# Side-chain changes in a nanobody directed at a DUF3558 protein

The target is a DUF3558 domain-containing protein from Actinokineospora spheciospongiae: MASLDPCEMLTDAQKRTLGVTGEPKPNETTSSKYCQWQVDDNPAVPDGYALGVLVFPESGIDQVNAVGEKTPVTVGSRRAIQSVRAGGSVCAISIEVTATSRVDVQASGDDAPELCTAALDAAKVVEPELP

The starting binder is a nanobody, numbered sequentially along its chain: QVQLQESGGGLVQAGGSLRLSCAAAGRISSDDNMGWFRQAPGKEREFVGTMVPVFGKTYYADSVKGRFIISRDNAKNTVYLQMNSLKPEDTAVYYCAASTKVDNYDGDMDYWGQGTQVTVSS

Modelled complex:
Amino acid sequence: MASLDPCEMLTDAQKRTLGVTGEPKPNETTSSKYCQWQVDDNPAVPDGYALGVLVFPESGIDQVNAVGEKTPVTVGSRRAIQSVRAGGSVCAISIEVTATSRVDVQASGDDAPELCTAALDAAKVVEPELP
Amino acid sequence: QVQLQESGGGLVQAGGSLRLSCAAAGRISSDDNMGWFRQAPGKEREFVGTMVPVFGKTYYADSVKGRFIISRDNAKNTVYLQMNSLKPEDTAVYYCAASTKVDNYDGDMDYWGQGTQVTVSS
Repeated sequence: MASLDPCEMLTDAQKRTLGVTGEPKPNETTSSKYCQWQVDDNPAVPDGYALGVLVFPESGIDQVNAVGEKTPVTVGSRRAIQSVRAGGSVCAISIEVTATSRVDVQASGDDAPELCTAALDAAKVVEPELP
Repeated sequence: QVQLQESGGGLVQAGGSLRLSCAAAGRISSDDNMGWFRQAPGKEREFVGTMVPVFGKTYYADSVKGRFIISRDNAKNTVYLQMNSLKPEDTAVYYCAASTKVDNYDGDMDYWGQGTQVTVSS
């Protein structure tokens, strides 16, 4: 879990499928690692959005920080939570890795329903790379 | 612990501007999320905007986009809310908030200020 590198989770072919146009932008905190890409080639979101992959080695899906409704979804065979954050500017799919760890796949842009579809599509690409 | 103290509230006419300040004391990191919320009488507290340093982005509620700007002076541990083109519906108590959790933009923030009143008269 802590050895996951979010910037290495997507192949070039997967990036083309998702519409990624930018280079990976890594960063980390004491509690998470993440990577961010610009996506400009997804026709469902023509204005573009930022795709983020966040690794939380010590925070599970029951610890997701969202004020609104958390919608249970399934990604592959894994439990996941869809949540809208930042007043509609972020939609995240939080994928269970263990009872105490997760990976979030998020799309951030202008407004929510297209962002949630984009985040879920990316989550389905990321999920097979999880331990 | 972190303490947050807002200032700069007051009475302003519609179309006017105010700048709110939020001074942070204690152990706050330049990587922590800091933002603003507001609560009008008889309404639930609502998200205004949050600066997320690790993503290099600031997120705003639709009702304030283009009118409000959040900025931060890390040397002073101070976050600002520049409010332009104010409307009577912007009347509220404004709260500064901070979170150490990178995924927390508008949820249960870890630290809250006491609030400062902004009144926009027509």

All structures and binding effects here are model predictions, and experiments might show something different.

1. The first candidate carries p.Lys57His in the binder's CDR2, where lysine only grazes target Gln36, Ala50 and Ser108. Predicted affinity is essentially unchanged, and the starting design remains the parent, the best design so far. Histidine finds no lasting partner, and the backbone of binder Val54 loses its hydrogen bond to target Tyr34. The lysine appears to contribute little.

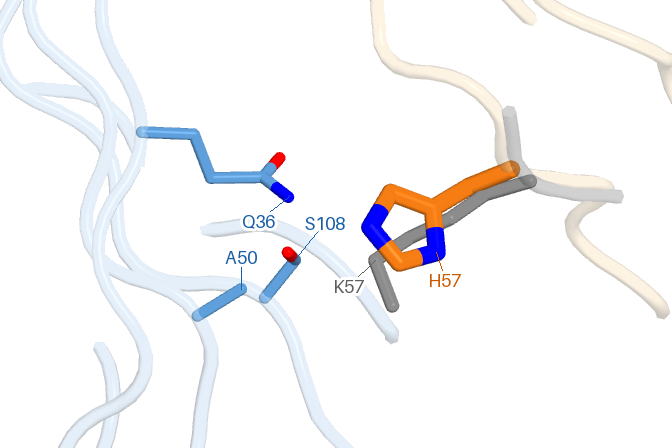
The p.Lys57His change beside target Gln36, Ala50 and Ser108, with the old side chain gray, the new one orange and target residues blue. Dashes in these pictures mark polar contacts in a single prediction; a bond that most other predictions lack is treated as absent in the text.

2. In CDR3, p.Asp103Trp replaces an aspartate that lies against target Phe56, hydrogen-bonds to Asn65 and forms a salt bridge with Arg102, close to the like charge of target Asp104. The modelled interaction gets much weaker. No reliable binding arrangement emerges for the candidate. Tryptophan cannot form the salt bridge, and its bulk is probably hard to accommodate.

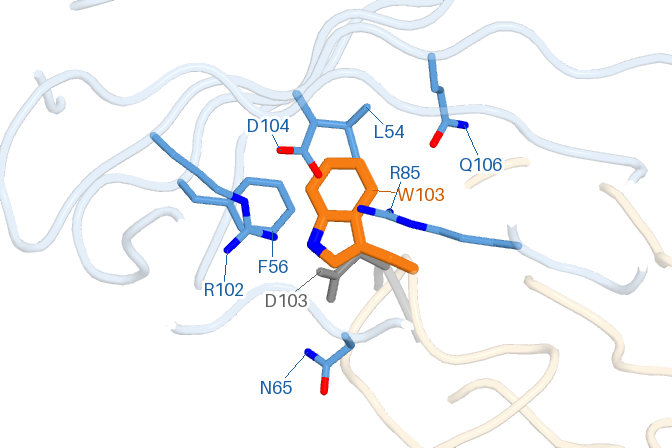
The p.Asp103Trp variant laid onto the parent's pose, with target Phe56, Asn65, Arg102 and Asp104.

3. The change p.Phe55Arg removes a CDR2 ring that rests against target Tyr34, Leu54 and Gln106. Predicted affinity decreases sharply, and the binder can no longer be placed with confidence. A likely reason is that this largely nonpolar patch offers a charged group little compensation for shedding its water.

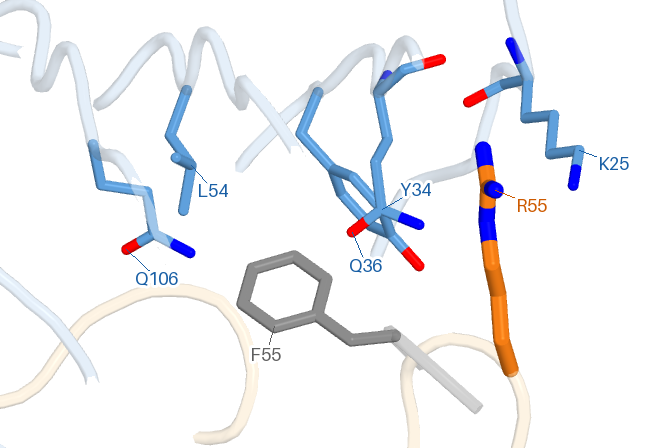
The p.Phe55Arg variant superimposed on the parent's pose, near target Tyr34, Leu54 and Gln106.

4. With p.Asp103Tyr, a phenol replaces the binder carboxylate that engages target Phe56, Asn65 and Arg102. This is predicted to be very harmful. The geometry of the complex is too uncertain to assign new contacts. Although tyrosine can stack on rings and form hydrogen bonds, neither ability seems to substitute for a compact negative charge.

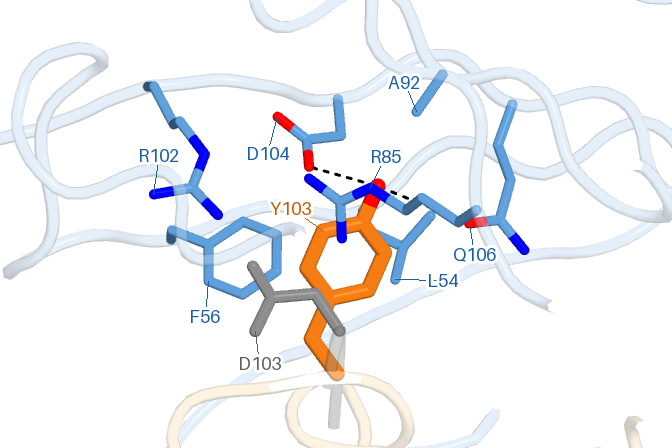
The p.Asp103Tyr change among target Phe56, Arg85, Arg102 and Asp104.

5. In CDR2, p.Gly56Asp adds a side chain where glycine has no persistent contact with the target. The candidate is predicted to bind more tightly and becomes the parent. The aspartate has no persistent contact either, so direct interactions do not explain the gain. Reduced loop flexibility or a longer-range charge effect is possible.

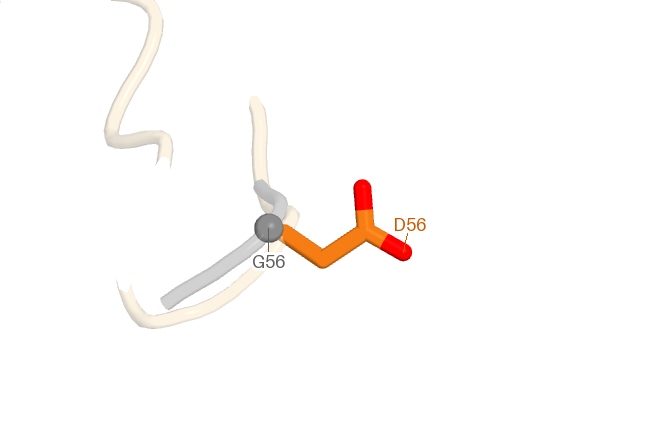
The p.Gly56Asp change, with no target residue near enough to draw.

6. The change p.Tyr59Ser shortens a CDR2 residue whose ring, in the current parent, lies across target Ala86, Ser89, Val90 and Ser108. The modelled interface deteriorates markedly. Serine hydrogen-bonds to target Ser89 and the Ala86 backbone. Nearby, binder Phe55 leaves target Tyr34 and Leu54 for Ala50 and Ser108, while the binder Val54 backbone switches its hydrogen bond from target Asn27 to Gln36. The ring probably both covers the surface and keeps CDR2 in register, roles the new hydrogen bonds cannot fill.

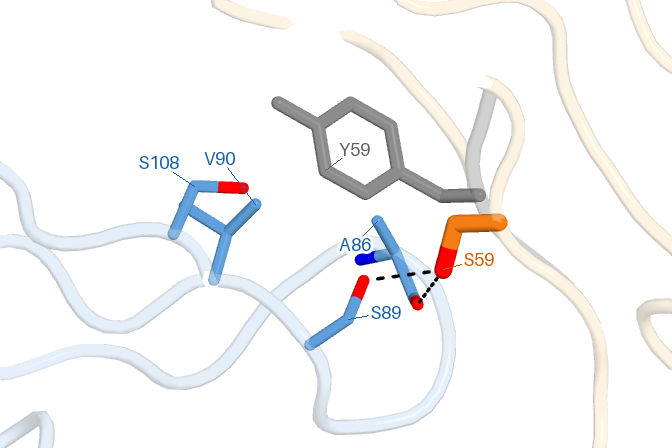
The p.Tyr59Ser change opposite target Ala86, Ser89, Val90 and Ser108.

7. With p.Val54Ile, a CDR2 side chain grows by one carbon. The valine touches target Tyr34, and its backbone hydrogen-bonds to target Asn27 and Tyr34. Predicted affinity increases, and the change joins Asp56 in the parent. Isoleucine reaches target Asn27, Glu28, Thr29 and Ser32 as well as Tyr34. Its backbone keeps the bond to Asn27 but not to Tyr34, and the backbone of binder Pro53 now also bonds to Asn27. Fuller coverage of these strands seems to outweigh the packing lost between binder Phe47, Tyr59 and Tyr105 and target Gly87, Ser108 and Ala86, respectively.

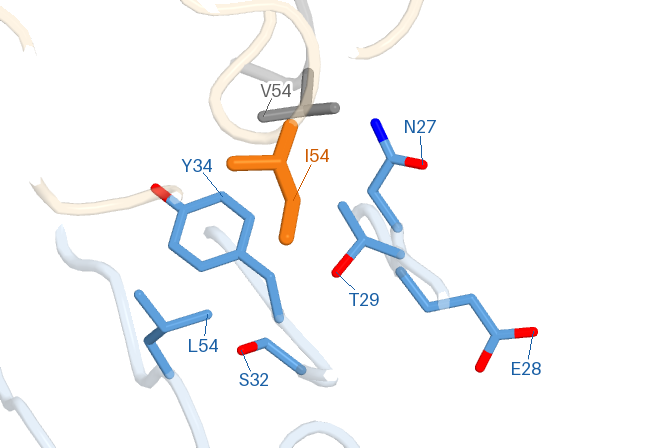
The p.Val54Ile change with target Asn27, Glu28, Thr29, Ser32 and Tyr34.

8. The CDR3 change p.Thr100Lys replaces a threonine that makes no sustained contact with the target. The candidate is predicted to bind more weakly. Lysine also lacks a partner, and binder Tyr105 regains contact with target Ala86, neither of which accounts for the decline. The added length or charge may disturb the loop.

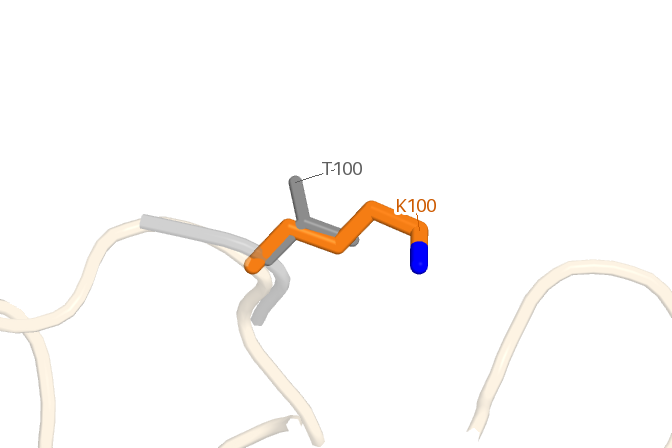
The p.Thr100Lys change, with no target residue within drawing range.

9. In p.Pro53Leu, the residue replaced is the CDR2 proline whose backbone hydrogen-bonds to target Asn27. The modelled interaction gets far weaker. Leucine does not stay in touch with the target, and neighboring binder Ile54 loses its packing against target Asn27 and Glu28. Gains elsewhere, including a hydrogen bond from binder Tyr59 to target Ser108, do not compensate. Proline's constrained backbone plausibly holds the loop in the shape that presents Ile54.

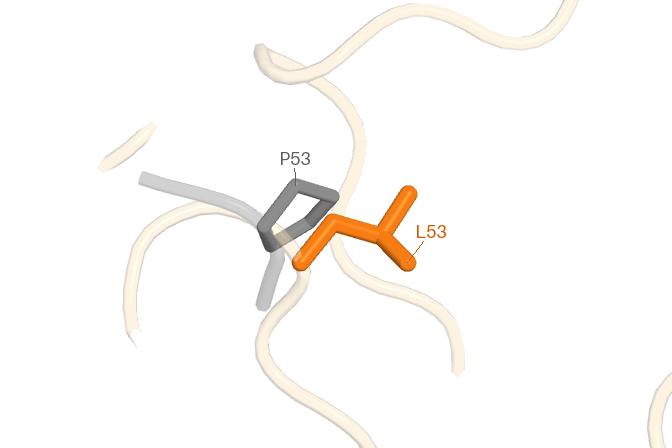
The p.Pro53Leu change, with no target residue close enough to show.

10. The change p.Asp103Lys reverses a CDR3 charge. In this parent, the aspartate touches target Phe56 and Asn65, hydrogen-bonds to the side chain and backbone of Asn65, and pairs with target Arg102. A large decrease in predicted affinity follows, with no dependable model of the complex. An amine facing that arginine would be expected to turn attraction into repulsion, and the nearby target Asp104 apparently offers no rescue.

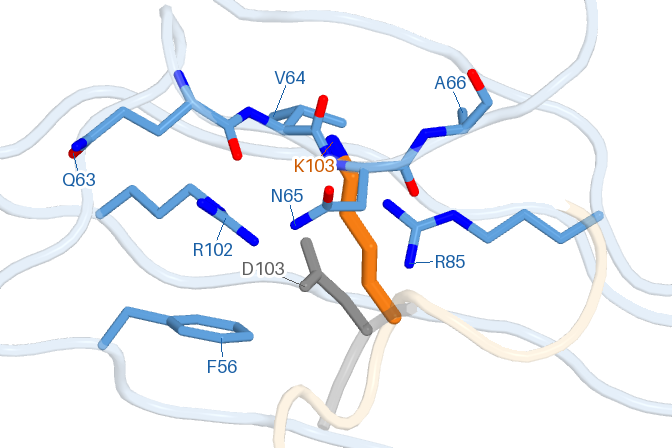
The p.Asp103Lys variant laid onto the parent's pose, beside target Phe56, Asn65, Arg85 and Arg102.

11. With p.Asp103Leu, a nonpolar side chain of similar shape replaces the binder's partner for target Phe56, Asn65 and Arg102. The modelled interface deteriorates severely, and the binder's placement becomes uncertain. Because leucine adds only modest bulk, crowding alone is unlikely to explain the losses at this position. The missing carboxylate is the more probable common cause.

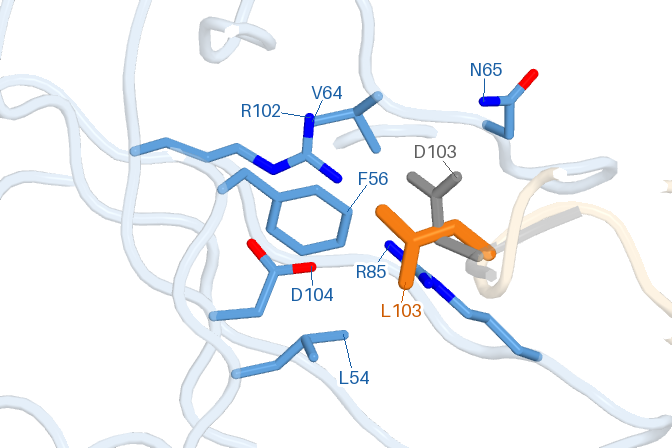
The p.Asp103Leu variant overlaid on the parent's pose, with target Leu54, Phe56, Asn65 and Arg102.

12. Further along CDR3, p.Asp106Met replaces an aspartate that sits against target Arg85 and Ala86 and hydrogen-bonds to the Ala86 backbone. The change is predicted to be harmful. Methionine touches target Val67 and Ala86 but gives up the Arg85 contact and the hydrogen bond, and binder Asp103 loses its bond to the target Asn65 side chain. The added nonpolar contact seems a poor exchange for these polar interactions.

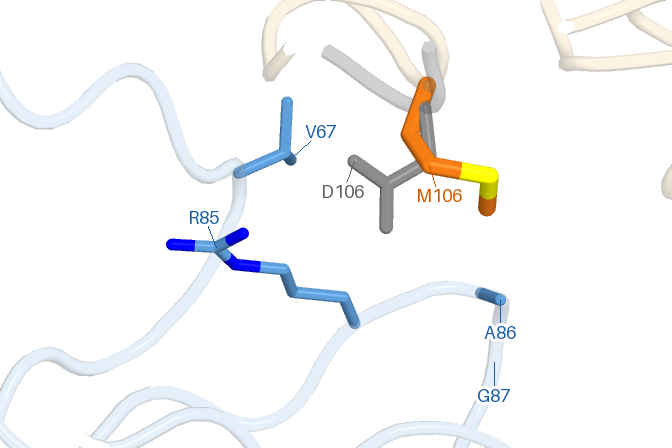
The p.Asp106Met change near target Val67, Arg85, Ala86 and Gly87.

13. The change p.Asp106Pro alters the same binder aspartate, with its contacts to target Arg85 and Ala86. This candidate is predicted to bind far more weakly, and it settles into no trustworthy orientation. Like methionine, proline lacks the carboxylate that bonds to the target backbone. It also restricts the binder's own backbone, which may distort CDR3 and explain the larger loss.

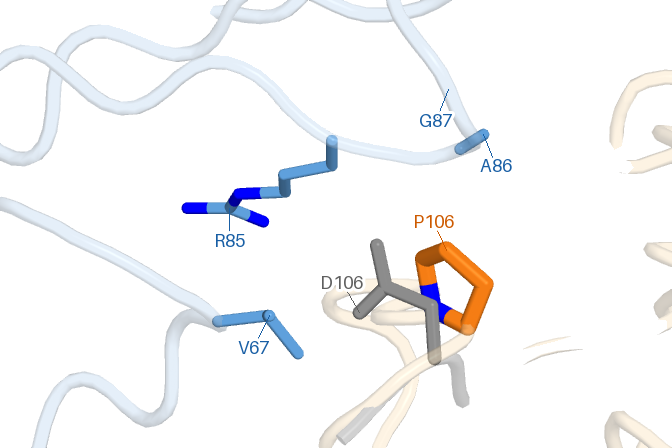
The p.Asp106Pro change alongside target Val67, Arg85, Ala86 and Gly87.

14. In CDR2, p.Phe55Leu substitutes an aliphatic side chain for the ring that contacts target Tyr34, Leu54 and Gln106. It is predicted to be harmless but brings no clear gain, so the parent keeps phenylalanine. Leucine retains only the Tyr34 contact. Meanwhile binder Phe47 reaches target Gly87, and binder Tyr59 touches target Ser89 and hydrogen-bonds to Ser108, perhaps offsetting the loss. Set beside the arginine result, this suggests that hydrophobicity matters more here than aromaticity.

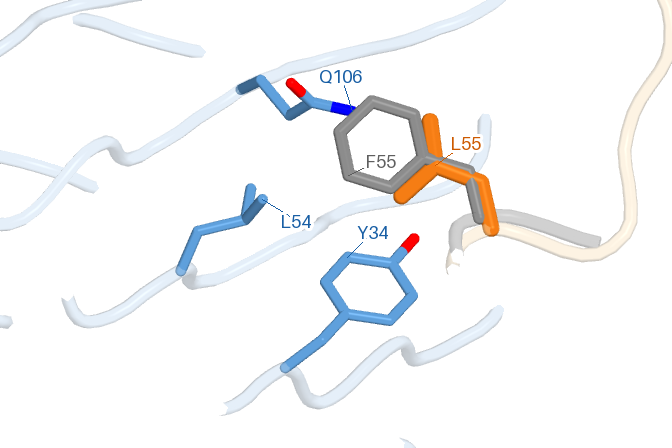
The p.Phe55Leu change against target Tyr34, Leu54 and Gln106.

15. The change p.Asp103Tyr recurs, now in a parent carrying Asp56 and Ile54. Binder Asp103 still engages target Phe56, Asn65 and Arg102. Once again the modelled interaction gets much weaker, leaving no well-defined complex. The improvements in CDR2 do not appear to make the CDR3 carboxylate dispensable.

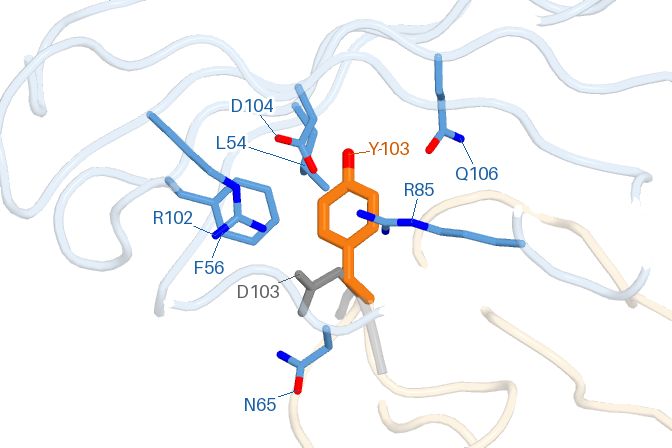
The p.Asp103Tyr variant laid onto the parent's pose, among target Phe56, Asn65, Arg102 and Asp104.

16. With p.Lys57Met, an uncharged chain of similar length replaces the CDR2 lysine that lightly brushes target Gln36 and Ala50. The modelled interface improves, and this candidate becomes the parent. Methionine itself only skims target Gln36, Ala50 and Ser108, while binder Tyr59 gains a hydrogen bond to Ser108. Since the mostly neutral histidine brings no gain in an earlier parent, removing the charge is probably not the whole reason. A flexible nonpolar chain may suit this rim, though such light contacts leave the cause uncertain.

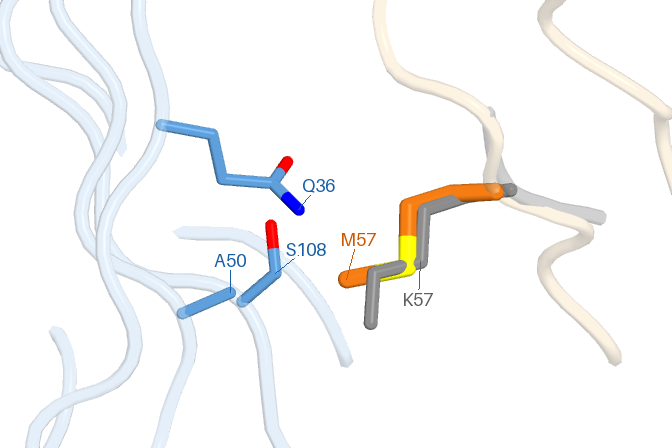
The p.Lys57Met change beside target Gln36, Ala50 and Ser108.

17. The CDR3 change p.Asp108Thr replaces an aspartate in marginal contact with target Val67. Predicted affinity decreases greatly. Threonine has no stable target partner, and the backbone of binder Asp103 loses its hydrogen bond to target Arg85. Binder Tyr105 gains packing against target Ala86 and Val90, and binder Asp106 gains a bond to the target Gly87 backbone. These shifts do not readily explain so large a loss, but they suggest that Asp108 helps to shape CDR3.

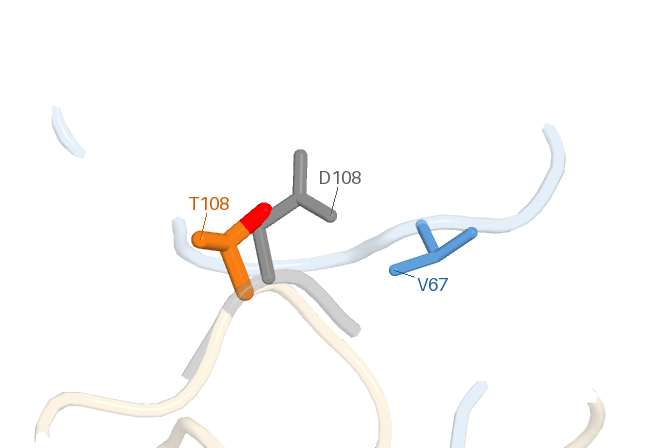
The p.Asp108Thr change next to target Val67.

The best design carries p.Val54Ile + p.Gly56Asp + p.Lys57Met. It is predicted to bind far more tightly than the starting nanobody, and its interface is modelled with confidence.

Its sequence is: QVQLQESGGGLVQAGGSLRLSCAAAGRISSDDNMGWFRQAPGKEREFVGTMVPIFDMTYYADSVKGRFIISRDNAKNTVYLQMNSLKPEDTAVYYCAASTKVDNYDGDMDYWGQGTQVTVSS

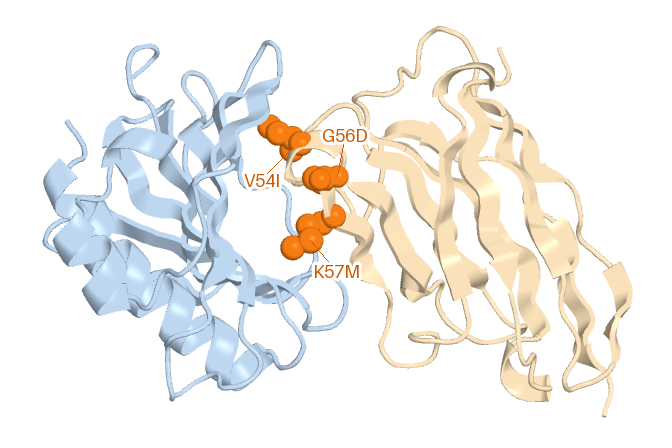
The whole final complex, with the target pale blue, the binder pale orange and the side chains that differ from the start as orange spheres.

Against this target, the predictions favor a binder that combines an acidic CDR3 with a closely packed CDR2. The clearest preference is for aspartate at binder position 103, which pairs with target Arg102 and hydrogen-bonds to Asn65 beside Phe56. The aromatic, aliphatic and basic replacements tried there are all predicted to be very harmful. Aspartate is also preferred at binder position 106, against target Arg85 and the Ala86 backbone, and at position 108, where its role is probably indirect.

In CDR2, the predictions favor proline at 53, isoleucine at 54 to cover the target surface around Asn27 and Tyr34, a hydrophobic residue such as phenylalanine or leucine at 55, and tyrosine at 59 over target Ala86 and Val90. Binder Asp56 and Met57 are predicted to be helpful despite little or no direct contact. The changes to avoid, on the same computed evidence, are positive charge at binder positions 55, 100 and 103, shrinking Tyr59 to serine, replacing Pro53 with leucine, and giving up the aspartates at 103, 106 or 108.